Side-chain swaps in an antibody Fv against the TOFU-6 RRM domain

The target is the RRM domain of embryonic developmental protein tofu-6 from Caenorhabditis elegans.

Target sequence: AGFHIRNIPKAWNDWNLFHVFQNFGKVSYCRVVGQSNDGQVQLGFVNMMSVADADEVRKNLNDGNLIGENFTLKVTDHKN

Starting Fv, numbered sequentially along each chain: VH: QVQLQESGPGLVKPSETLSLTCTVSGSSIINSSVHWVRQPPGKGLEGLGVILVRGKTDYNSALMSRVTISKDNSKSQVSLKMSSLTAADTAVYYCARESIDNPLLVWGQGTTVTVSS VL: DIQMTQSPSSLSASLGDRVTISCSASQGISRYLNWYQQKPDGTVKLLIYYASSLESGVPSRFSGSGSGTDYTLTISSLQPEDIATYYCQQRYDLPITFGGGTKLEIK

Computed backbone of the complex, before any changes:
Amino acid sequence: AGFHIRNIPKAWNDWNLFHVFQNFGKVSYCRVVGQSNDGQVQLGFVNMMSVADADEVRKNLNDGNLIGENFTLKVTDHKN
Amino acid sequence: QVQLQESGPGLVKPSETLSLTCTVSGSSIINSSVHWVRQPPGKGLEGLGVILVRGKTDYNSALMSRVTISKDNSKSQVSLKMSSLTAADTAVYYCARESIDNPLLVWGQGTTVTVSS
Amino acid sequence: DIQMTQSPSSLSASLGDRVTISCSASQGISRYLNWYQQKPDGTVKLLIYYASSLESGVPSRFSGSGSGTDYTLTISSLQPEDIATYYCQQRYDLPITFGGGTKLEIK
Repeated sequence: AGFHIRNIPKAWNDWNLFHVFQNFGKVSYCRVVGQSNDGQVQLGFVNMMSVADADEVRKNLNDGNLIGENFTLKVTDHKN
Repeated sequence: QVQLQESGPGLVKPSETLSLTCTVSGSSIINSSVHWVRQPPGKGLEGLGVILVRGKTDYNSALMSRVTISKDNSKSQVSLKMSSLTAADTAVYYCARESIDNPLLVWGQGTTVTVSS
Repeated sequence: DIQMTQSPSSLSASLGDRVTISCSASQGISRYLNWYQQKPDGTVKLLIYYASSLESGVPSRFSGSGSGTDYTLTISSLQPEDIATYYCQQRYDLPITFGGGTKLEIK
């Protein structure tokens, strides 16, 4: 039940990303792993504890985007 | 600046229901999670529960049968209701806000509630 | 709910001393832990978030460390204004829970 996260703000760390996804369910793994090619945003991974928790994330996407007041995260399913 | 103000009765009788309101100003609460935290006199901080951005609640397991938290986005208000009050519920009650993207709590000033006959 | 155990419950130290306060969680909390200072007037202030990150405006004599279940707050050189009660708080699982507090006094 994992996601690849793009467009993470440069100022964020694992803490910020964890907090966002915990609003949808229990998070089992969360990591900001690097910068985009142009260095303007970051990339990361989030695994939800259960399929039900991951489904809650999917229900809240708008065309693959998780939209907040000051951010838009691009969320796609993560392949093994 | 985001500011939080708790309001409600200062004195409530045992067995009655406490009703507190947290009013958030300086920002919309649509993207906010709001926690309620209390502190009995001379004792530590105790989380009562939270209402998340989309309205889901999670309550302290020892209190969950007596606590309800609700959010009114249009009024920028979050309420706490706690039933079956006893003297042990005497405390300062705080609301504390975090946004979906900023996990750091902003605390209100607190409101003192005394449960006494 | 995650239980947070804080020690000592009270502590008396001299100005300039190094002070260490411990916090233990009933399960691993992956550094999703904050430290707060509550002044005698009751105001609550965030000191440290994410186990070791210093909040803006907090003096550098404060630091946090730890992982898994065990975390510490350190004051490298105690100052008069550090008279307060300190609380750890986990933000790994909801609802948030706090340690029992450590009351710090200057002797």

Every structure here is a computed model of target and binder, and every outcome is a prediction drawn from such models, not a measurement.

1. Q: Is predicted binding diminished when the starting design takes heavy-chain L52I/P103L? A: Yes, diminished. In CDR-H2, Ile52 sits more closely against target Asn23. In CDR-H3, Leu103 keeps proline's contacts with target Trp15 and His19 and adds Asn16, while heavy-chain Arg54 stops packing against target Asn60. The added contacts bring no net benefit, and the starting design remains the current lead.

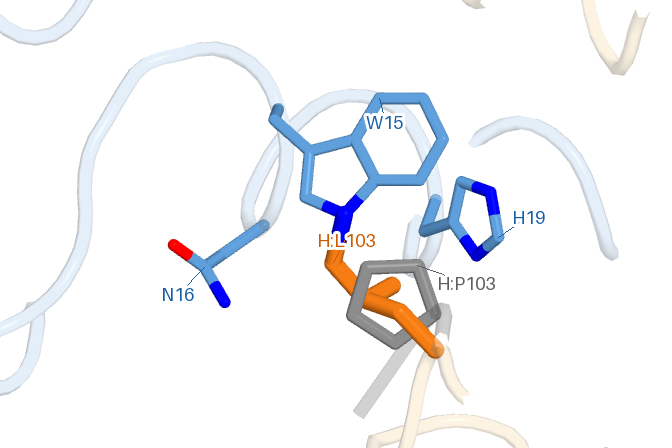
Heavy-chain P103L, with the old side chain in gray, the new one in orange and target Trp15, Asn16 and His19 in blue. The close-ups each come from a single predicted structure, whose polar contacts are dashed; the text counts only contacts that most of the models share.

2. Q: Does heavy-chain P103T/light-chain Y32G render the binder less effective in the model? A: Yes, less effective. Thr103 still meets target Trp15 but loses His19. In CDR-L1, glycine removes the ring that lay against target Trp15 and Phe18. Both swaps uncover aromatic side chains on the same target helix, so either could be responsible.

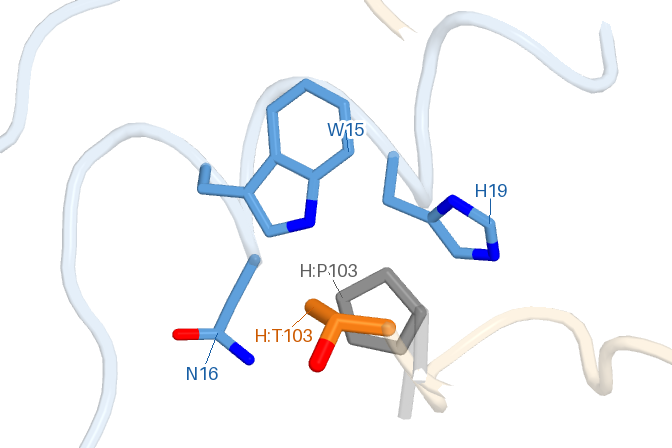
Heavy-chain P103T beside target Trp15, Asn16 and His19.

3. Q: What is the predicted binding consequence of heavy-chain P103I/light-chain Y92L? A: Decline. Ile103 touches target Trp15 and His19 as proline does, and Leu92 in CDR-L3 retains both the contact with target Phe18 and the backbone hydrogen bond to target Gln22. The contacts offer no explanation, although every candidate so far replaces heavy-chain Pro103.

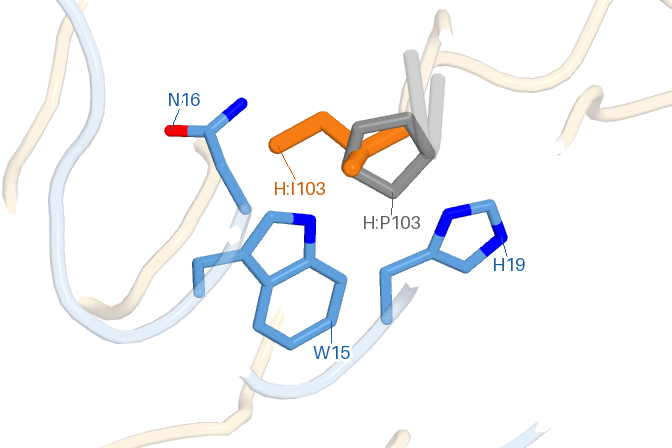
Heavy-chain P103I beside target Trp15, Asn16 and His19.

4. Q: Rate heavy-chain S99T/L104N: helps, hurts, or neutral? A: Neutral, by prediction. In CDR-H3, Ser99 only grazes target His19, whereas Thr99 makes a backbone hydrogen bond to it. Asn104, like leucine, hardly reaches target Trp15, and heavy-chain Arg54 loses contact with target Phe24. Neither swap is kept.

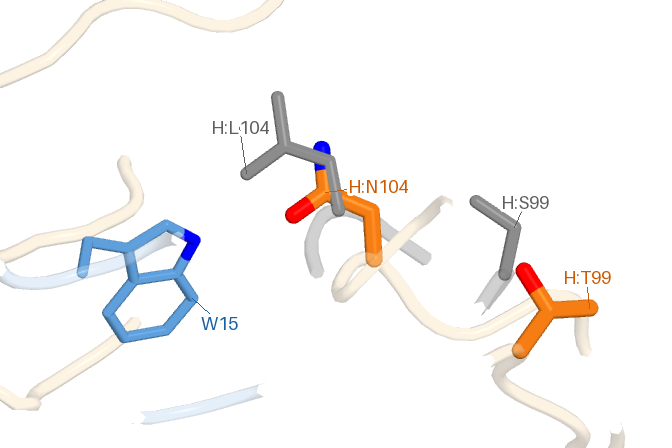
Heavy-chain S99T/L104N, shown with target Trp15.

5. Q: Is modelled binding diminished in the heavy-chain I100Y/light-chain Y92M candidate? A: No, it is about the same. Ile100 in CDR-H3 rests on target Val20 and Phe71; the larger tyrosine keeps Phe71 but trades Val20 for Asn23, Phe24 and Gly68. Met92 preserves the contact with target Phe18 and the backbone hydrogen bond to Gln22. Both positions seem to allow some variety, and the current lead stands.

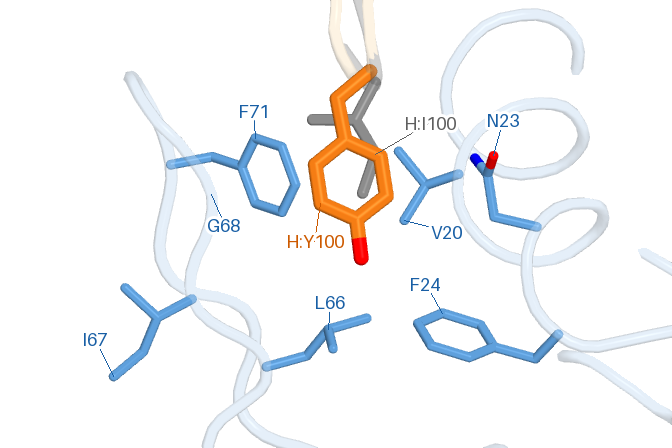
Heavy-chain I100Y among target residues including Val20, Asn23, Phe24, Gly68 and Phe71.

6. Q: Does light-chain D93S render the binder less effective? A: No; it is predicted to be about equally effective. Asp93 in CDR-L3 forms a salt bridge with target Lys26, which serine gives up for a faint touch on Gln22. The charge pair apparently contributes little, as often happens when water competes for both partners. Asp93 stays.

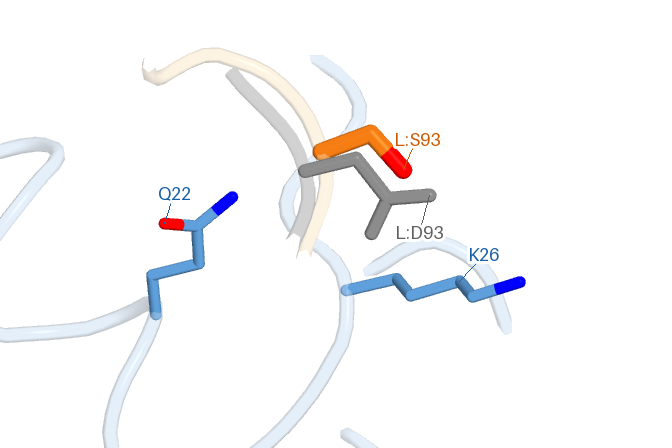
Light-chain D93S near target Gln22 and Lys26.

7. Q: Describe the expected binding consequence of light-chain Y32V/D93T. A: Decline. Val32 keeps target Phe18 but loses Trp15, and Thr93 drops the salt bridge to target Lys26. Heavy-chain Arg54 also loses its salt bridge to target Glu56 and its packing against Asn60. Since candidate 6 tolerates losing the Lys26 bridge, the missing ring at light-chain position 32 is the likelier cause.

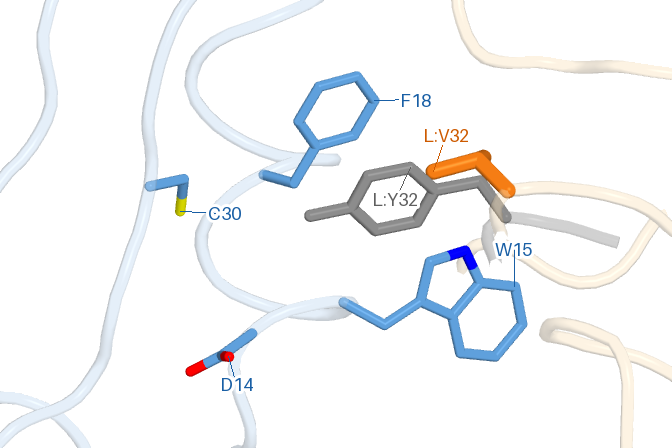
Light-chain Y32V with target Asp14, Trp15, Phe18 and Cys30.

8. Q: Rate heavy-chain L104T: helps, hurts, or neutral? A: Neutral in the model. Leu104 only brushes target Trp15, and threonine makes no lasting target contact, so there seems little to lose. The salt bridge from heavy-chain Arg54 to target Glu56 also disappears without evident cost. The current lead is still the starting design.

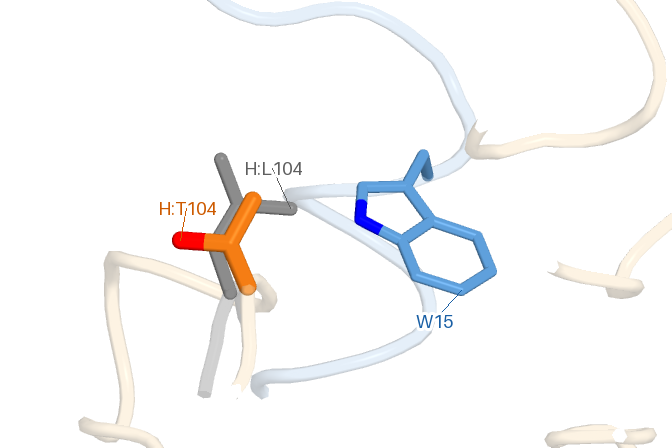
Heavy-chain L104T, shown with target Trp15.

9. Q: Is predicted binding diminished in the heavy-chain L104F/light-chain Y32F candidate? A: No; it is enhanced. Phe104 lies against target Trp15, which leucine scarcely reached, while Phe32 keeps tyrosine's contacts with target Trp15 and Phe18. Light-chain Leu94 gains target Gln22, and heavy-chain Arg54 loses target Phe24. An extra ring against the tryptophan is a plausible source of the gain, though this pair cannot establish it. Both swaps enter the current lead.

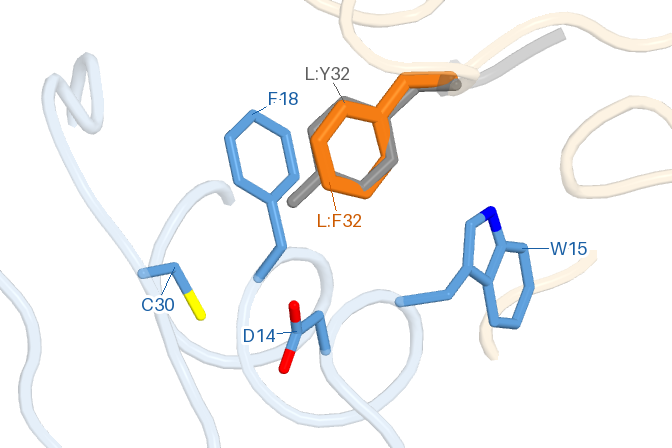
Light-chain Y32F with target Asp14, Trp15, Phe18 and Cys30.

10. Q: Does heavy-chain F104N render the binder less effective? A: Yes, less effective by prediction. Asn104 hydrogen-bonds to target Trp15 where phenylalanine packed against it. Along the same loop, heavy-chain Ile100 loses target Phe24 and heavy-chain Asp101 loses target Glu69. This lone swap suggests that a broad nonpolar face suits the tryptophan better than a polar bond does, and Phe104 stays.

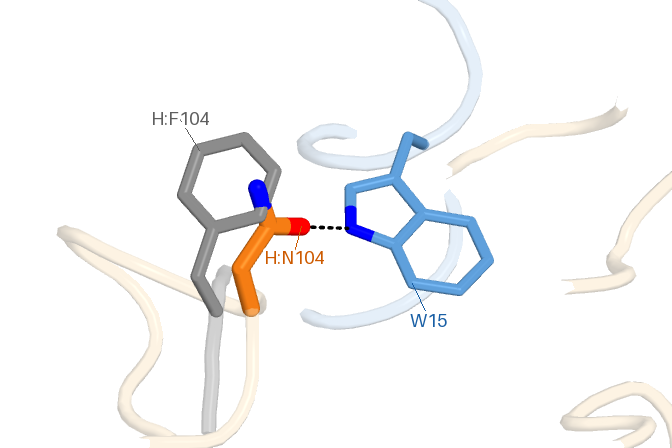
Heavy-chain F104N beside target Trp15, with the old binder laid onto the new pose.

11. Q: What is the computed binding consequence of heavy-chain P103I alone? A: Decline. Isoleucine keeps target Trp15 and His19 and adds Asn16. Elsewhere, however, hydrogen bonds vanish between heavy-chain Ser33 and target Asn23 and between heavy-chain Asp101 and the backbone of target Glu69, and heavy-chain Ile100 leaves target Phe24. Proline restricts the backbone, so it may hold CDR-H3 in a shape that the replacements tried cannot maintain.

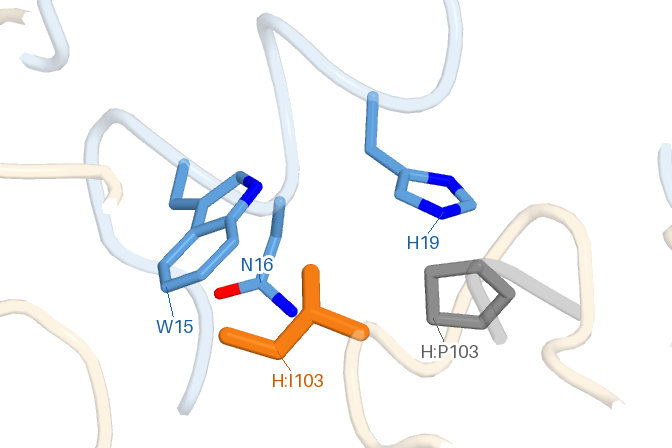
Heavy-chain P103I with target Trp15, Asn16 and His19.

12. Q: Rate heavy-chain I30T/light-chain F32Y: helps, hurts, or neutral? A: Helps, as modelled. Neither isoleucine nor threonine at position 30 in CDR-H1 has a lasting target contact, and the restored Tyr32 meets target Trp15 and Phe18 as phenylalanine did. The gain may be indirect: heavy-chain Leu52 now reaches target Phe24, and the backbone of heavy-chain Ser99 bonds to target Asn23. Neither swap can be credited alone, and both are carried forward.

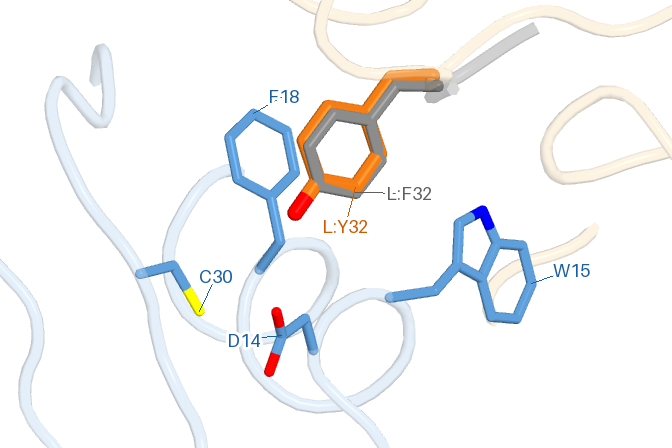
Light-chain F32Y with target Asp14, Trp15, Phe18 and Cys30.

13. Q: Is predicted binding diminished in the heavy-chain N31I/S99Q candidate? A: Yes, greatly diminished. Asn31 in CDR-H1 skims target Asn60 and Ile67, whereas isoleucine lies against Glu69. Gln99 keeps the backbone hydrogen bond to target His19 but loses the one to Asn23. Heavy-chain Leu52 also leaves target Asn23 and Phe24, and heavy-chain Val53 loses its backbone bond to Asn23. This loosening probably outweighs the new contacts made by heavy-chain Asp101.

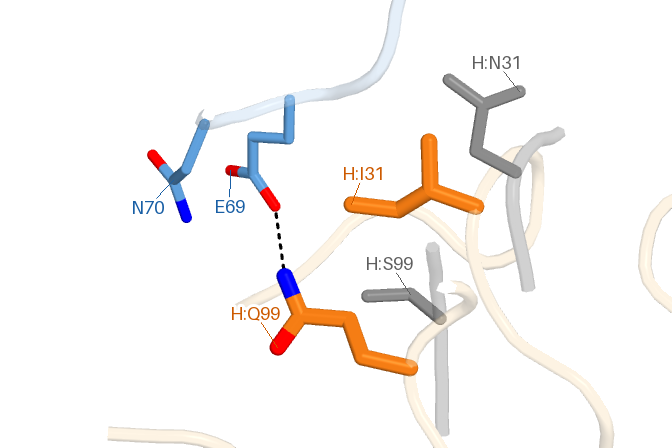
Heavy-chain N31I/S99Q with target Glu69 and Asn70, with the old binder laid onto the new pose.

14. Q: Does heavy-chain L52H/P103Y render the binder less effective? A: Yes, far less effective in the model. His52 keeps target Asn23 but loses Phe24, while Tyr103 adds target Asn16 to proline's contacts. Heavy-chain Val53 loses both target Phe24 and its backbone bond to Asn23. A more polar residue in CDR-H2 and a bulky replacement for proline in CDR-H3 could each disturb the fit.

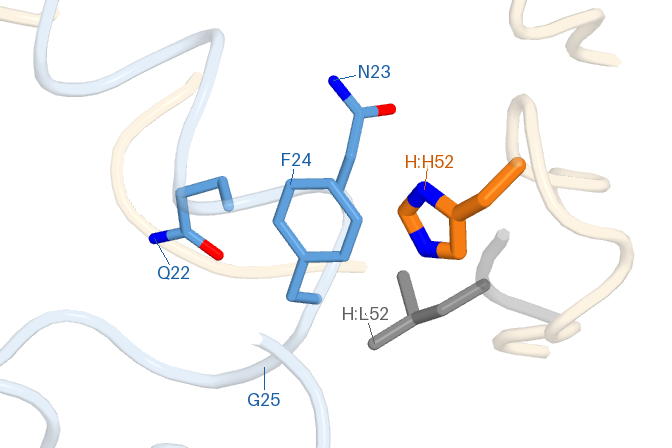
Heavy-chain L52H beside target Gln22, Asn23, Phe24 and Gly25.

15. Q: Describe the predicted binding consequence of heavy-chain E98N. A: Improvement. Glu98 in CDR-H3 rests against target His19, whereas the shorter, uncharged asparagine hydrogen-bonds to target Asn23. The loop gives up backbone bonds to His19, but light-chain Tyr32 now touches that histidine, light-chain Tyr92 bonds to the backbone of target Ser28, and light-chain Leu94 meets target Lys26. The new bonds or the removal of a charge could explain the gain. Asn98 joins the current lead.

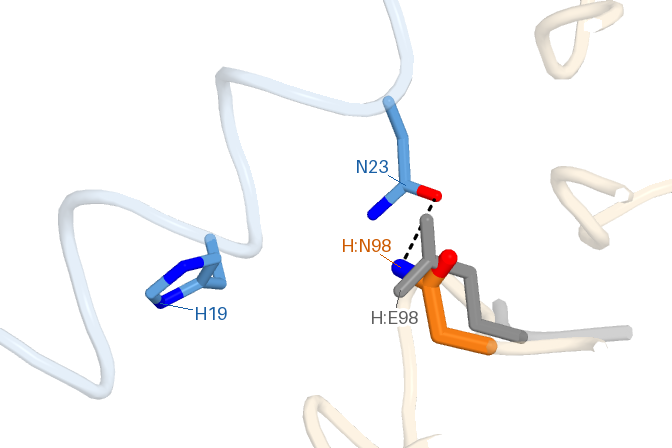
Heavy-chain E98N with target His19 and Asn23.

16. Q: Rate heavy-chain N98Q: helps, hurts, or neutral? A: Neutral, as computed. Gln98 gives up the hydrogen bond to target Asn23 and rests on His19, as glutamate did. The CDR-H3 backbone bonds to His19 return, while heavy-chain Pro103 and Phe104 slip off target Trp15. Because both amides fare alike, shedding the negative charge explains the previous gain better than any particular hydrogen bond. Asn98 is retained.

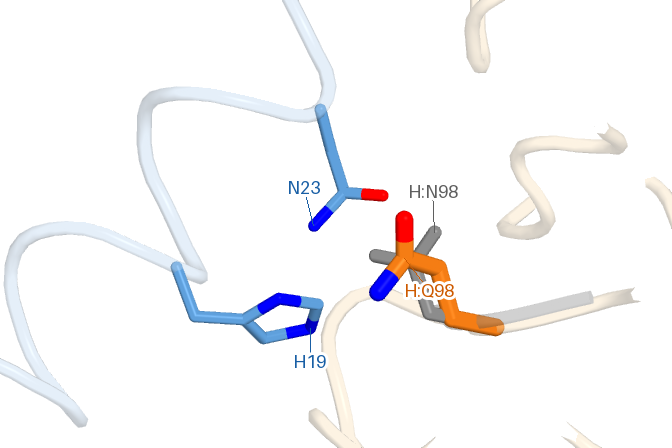
Heavy-chain N98Q with target His19 and Asn23.

17. Q: Is expected binding diminished in the heavy-chain R54I/light-chain R91Y candidate? A: Yes, sharply. Ile54 in CDR-H2 still touches target Phe24 and Glu56 but cannot form the salt bridge. Tyr91 in CDR-L3 adds contact with target Trp15 and hydrogen bonds to His19 and Gln22. Meanwhile heavy-chain Leu52 loses target Phe24, and heavy-chain Val53 lets go of target Asn23. Candidate 8 loses the same salt bridge without clear cost, so the wider disruption of CDR-H2, from either swap, seems the better explanation.

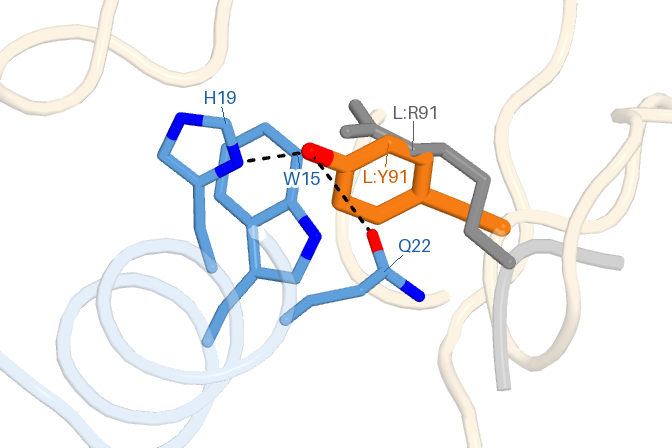
Light-chain R91Y with target Trp15, His19 and Gln22.

18. Q: Does heavy-chain D101S/light-chain I96L render the binder less effective? A: No; it is predicted to be about equally effective. Ser101 in CDR-H3 still touches target Glu69 and bonds to its backbone, and relieving the closeness of two negative charges brings no evident gain. Position 96 in CDR-L3 has no lasting target contact with either side chain. The current lead is unchanged.

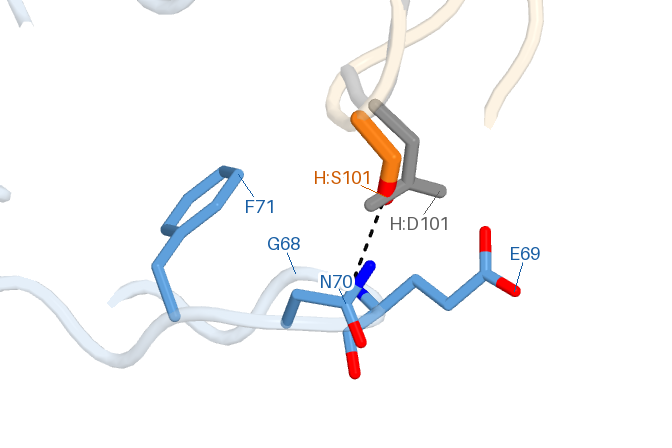
Heavy-chain D101S beside target Gly68, Glu69, Asn70 and Phe71.

The best design overall is candidate 15, which has a confidently modelled interface and is predicted to bind far better than the start. It carries heavy-chain I30T/E98N/L104F, with the light chain back at its original sequence.

Final design: VH: QVQLQESGPGLVKPSETLSLTCTVSGSSITNSSVHWVRQPPGKGLEGLGVILVRGKTDYNSALMSRVTISKDNSKSQVSLKMSSLTAADTAVYYCARNSIDNPFLVWGQGTTVTVSS VL: DIQMTQSPSSLSASLGDRVTISCSASQGISRYLNWYQQKPDGTVKLLIYYASSLESGVPSRFSGSGSGTDYTLTISSLQPEDIATYYCQQRYDLPITFGGGTKLEIK

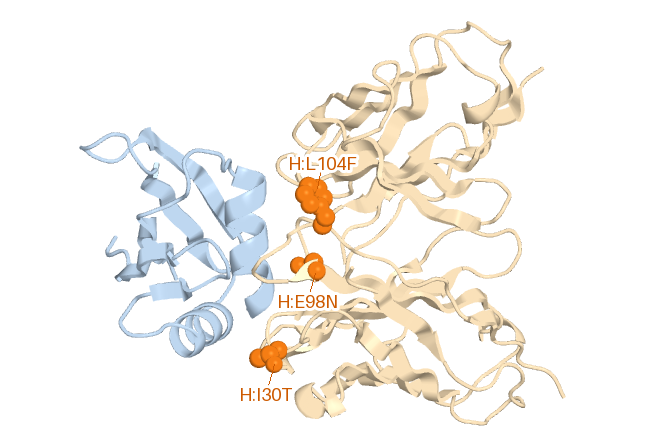
The whole final complex, with the target in pale blue, the binder in pale orange and the side chains that differ from the start as orange spheres.

Against this target, the predictions favor a binder that covers the helix running from Trp15 to Phe24. At one end, target Trp15, Phe18 and His19 are best served by rings: phenylalanine at heavy-chain 104, proline at heavy-chain 103, and tyrosine or phenylalanine at light-chain 32, with light-chain Tyr49 and Tyr50 also bordering the tryptophan.

At the other end, the favored models enclose target Asn23 and Phe24 with the nonpolar heavy-chain Leu52, Val53 and Ile100, while heavy-chain Ser33 and the backbones of heavy-chain Val53 and Ser99 hydrogen-bond to the asparagine. Heavy-chain Arg54 reaches across to target Glu56. Heavy-chain 98 does better as a neutral amide than as glutamate. Heavy-chain Thr30 belongs to the best design, though its own contribution is unresolved. There appears to be latitude at heavy-chain 100 and 101 and light-chain 92, 93 and 96, at least for the swaps that prove neutral.

The predictions argue against replacing heavy-chain Pro103 or stripping the rings from around target Trp15. They also warn against loosening CDR-H2: all the steepest declines lose the backbone bond from heavy-chain Val53 to target Asn23 and the contact of heavy-chain Leu52 with target Phe24, and new contacts elsewhere do not rescue those candidates.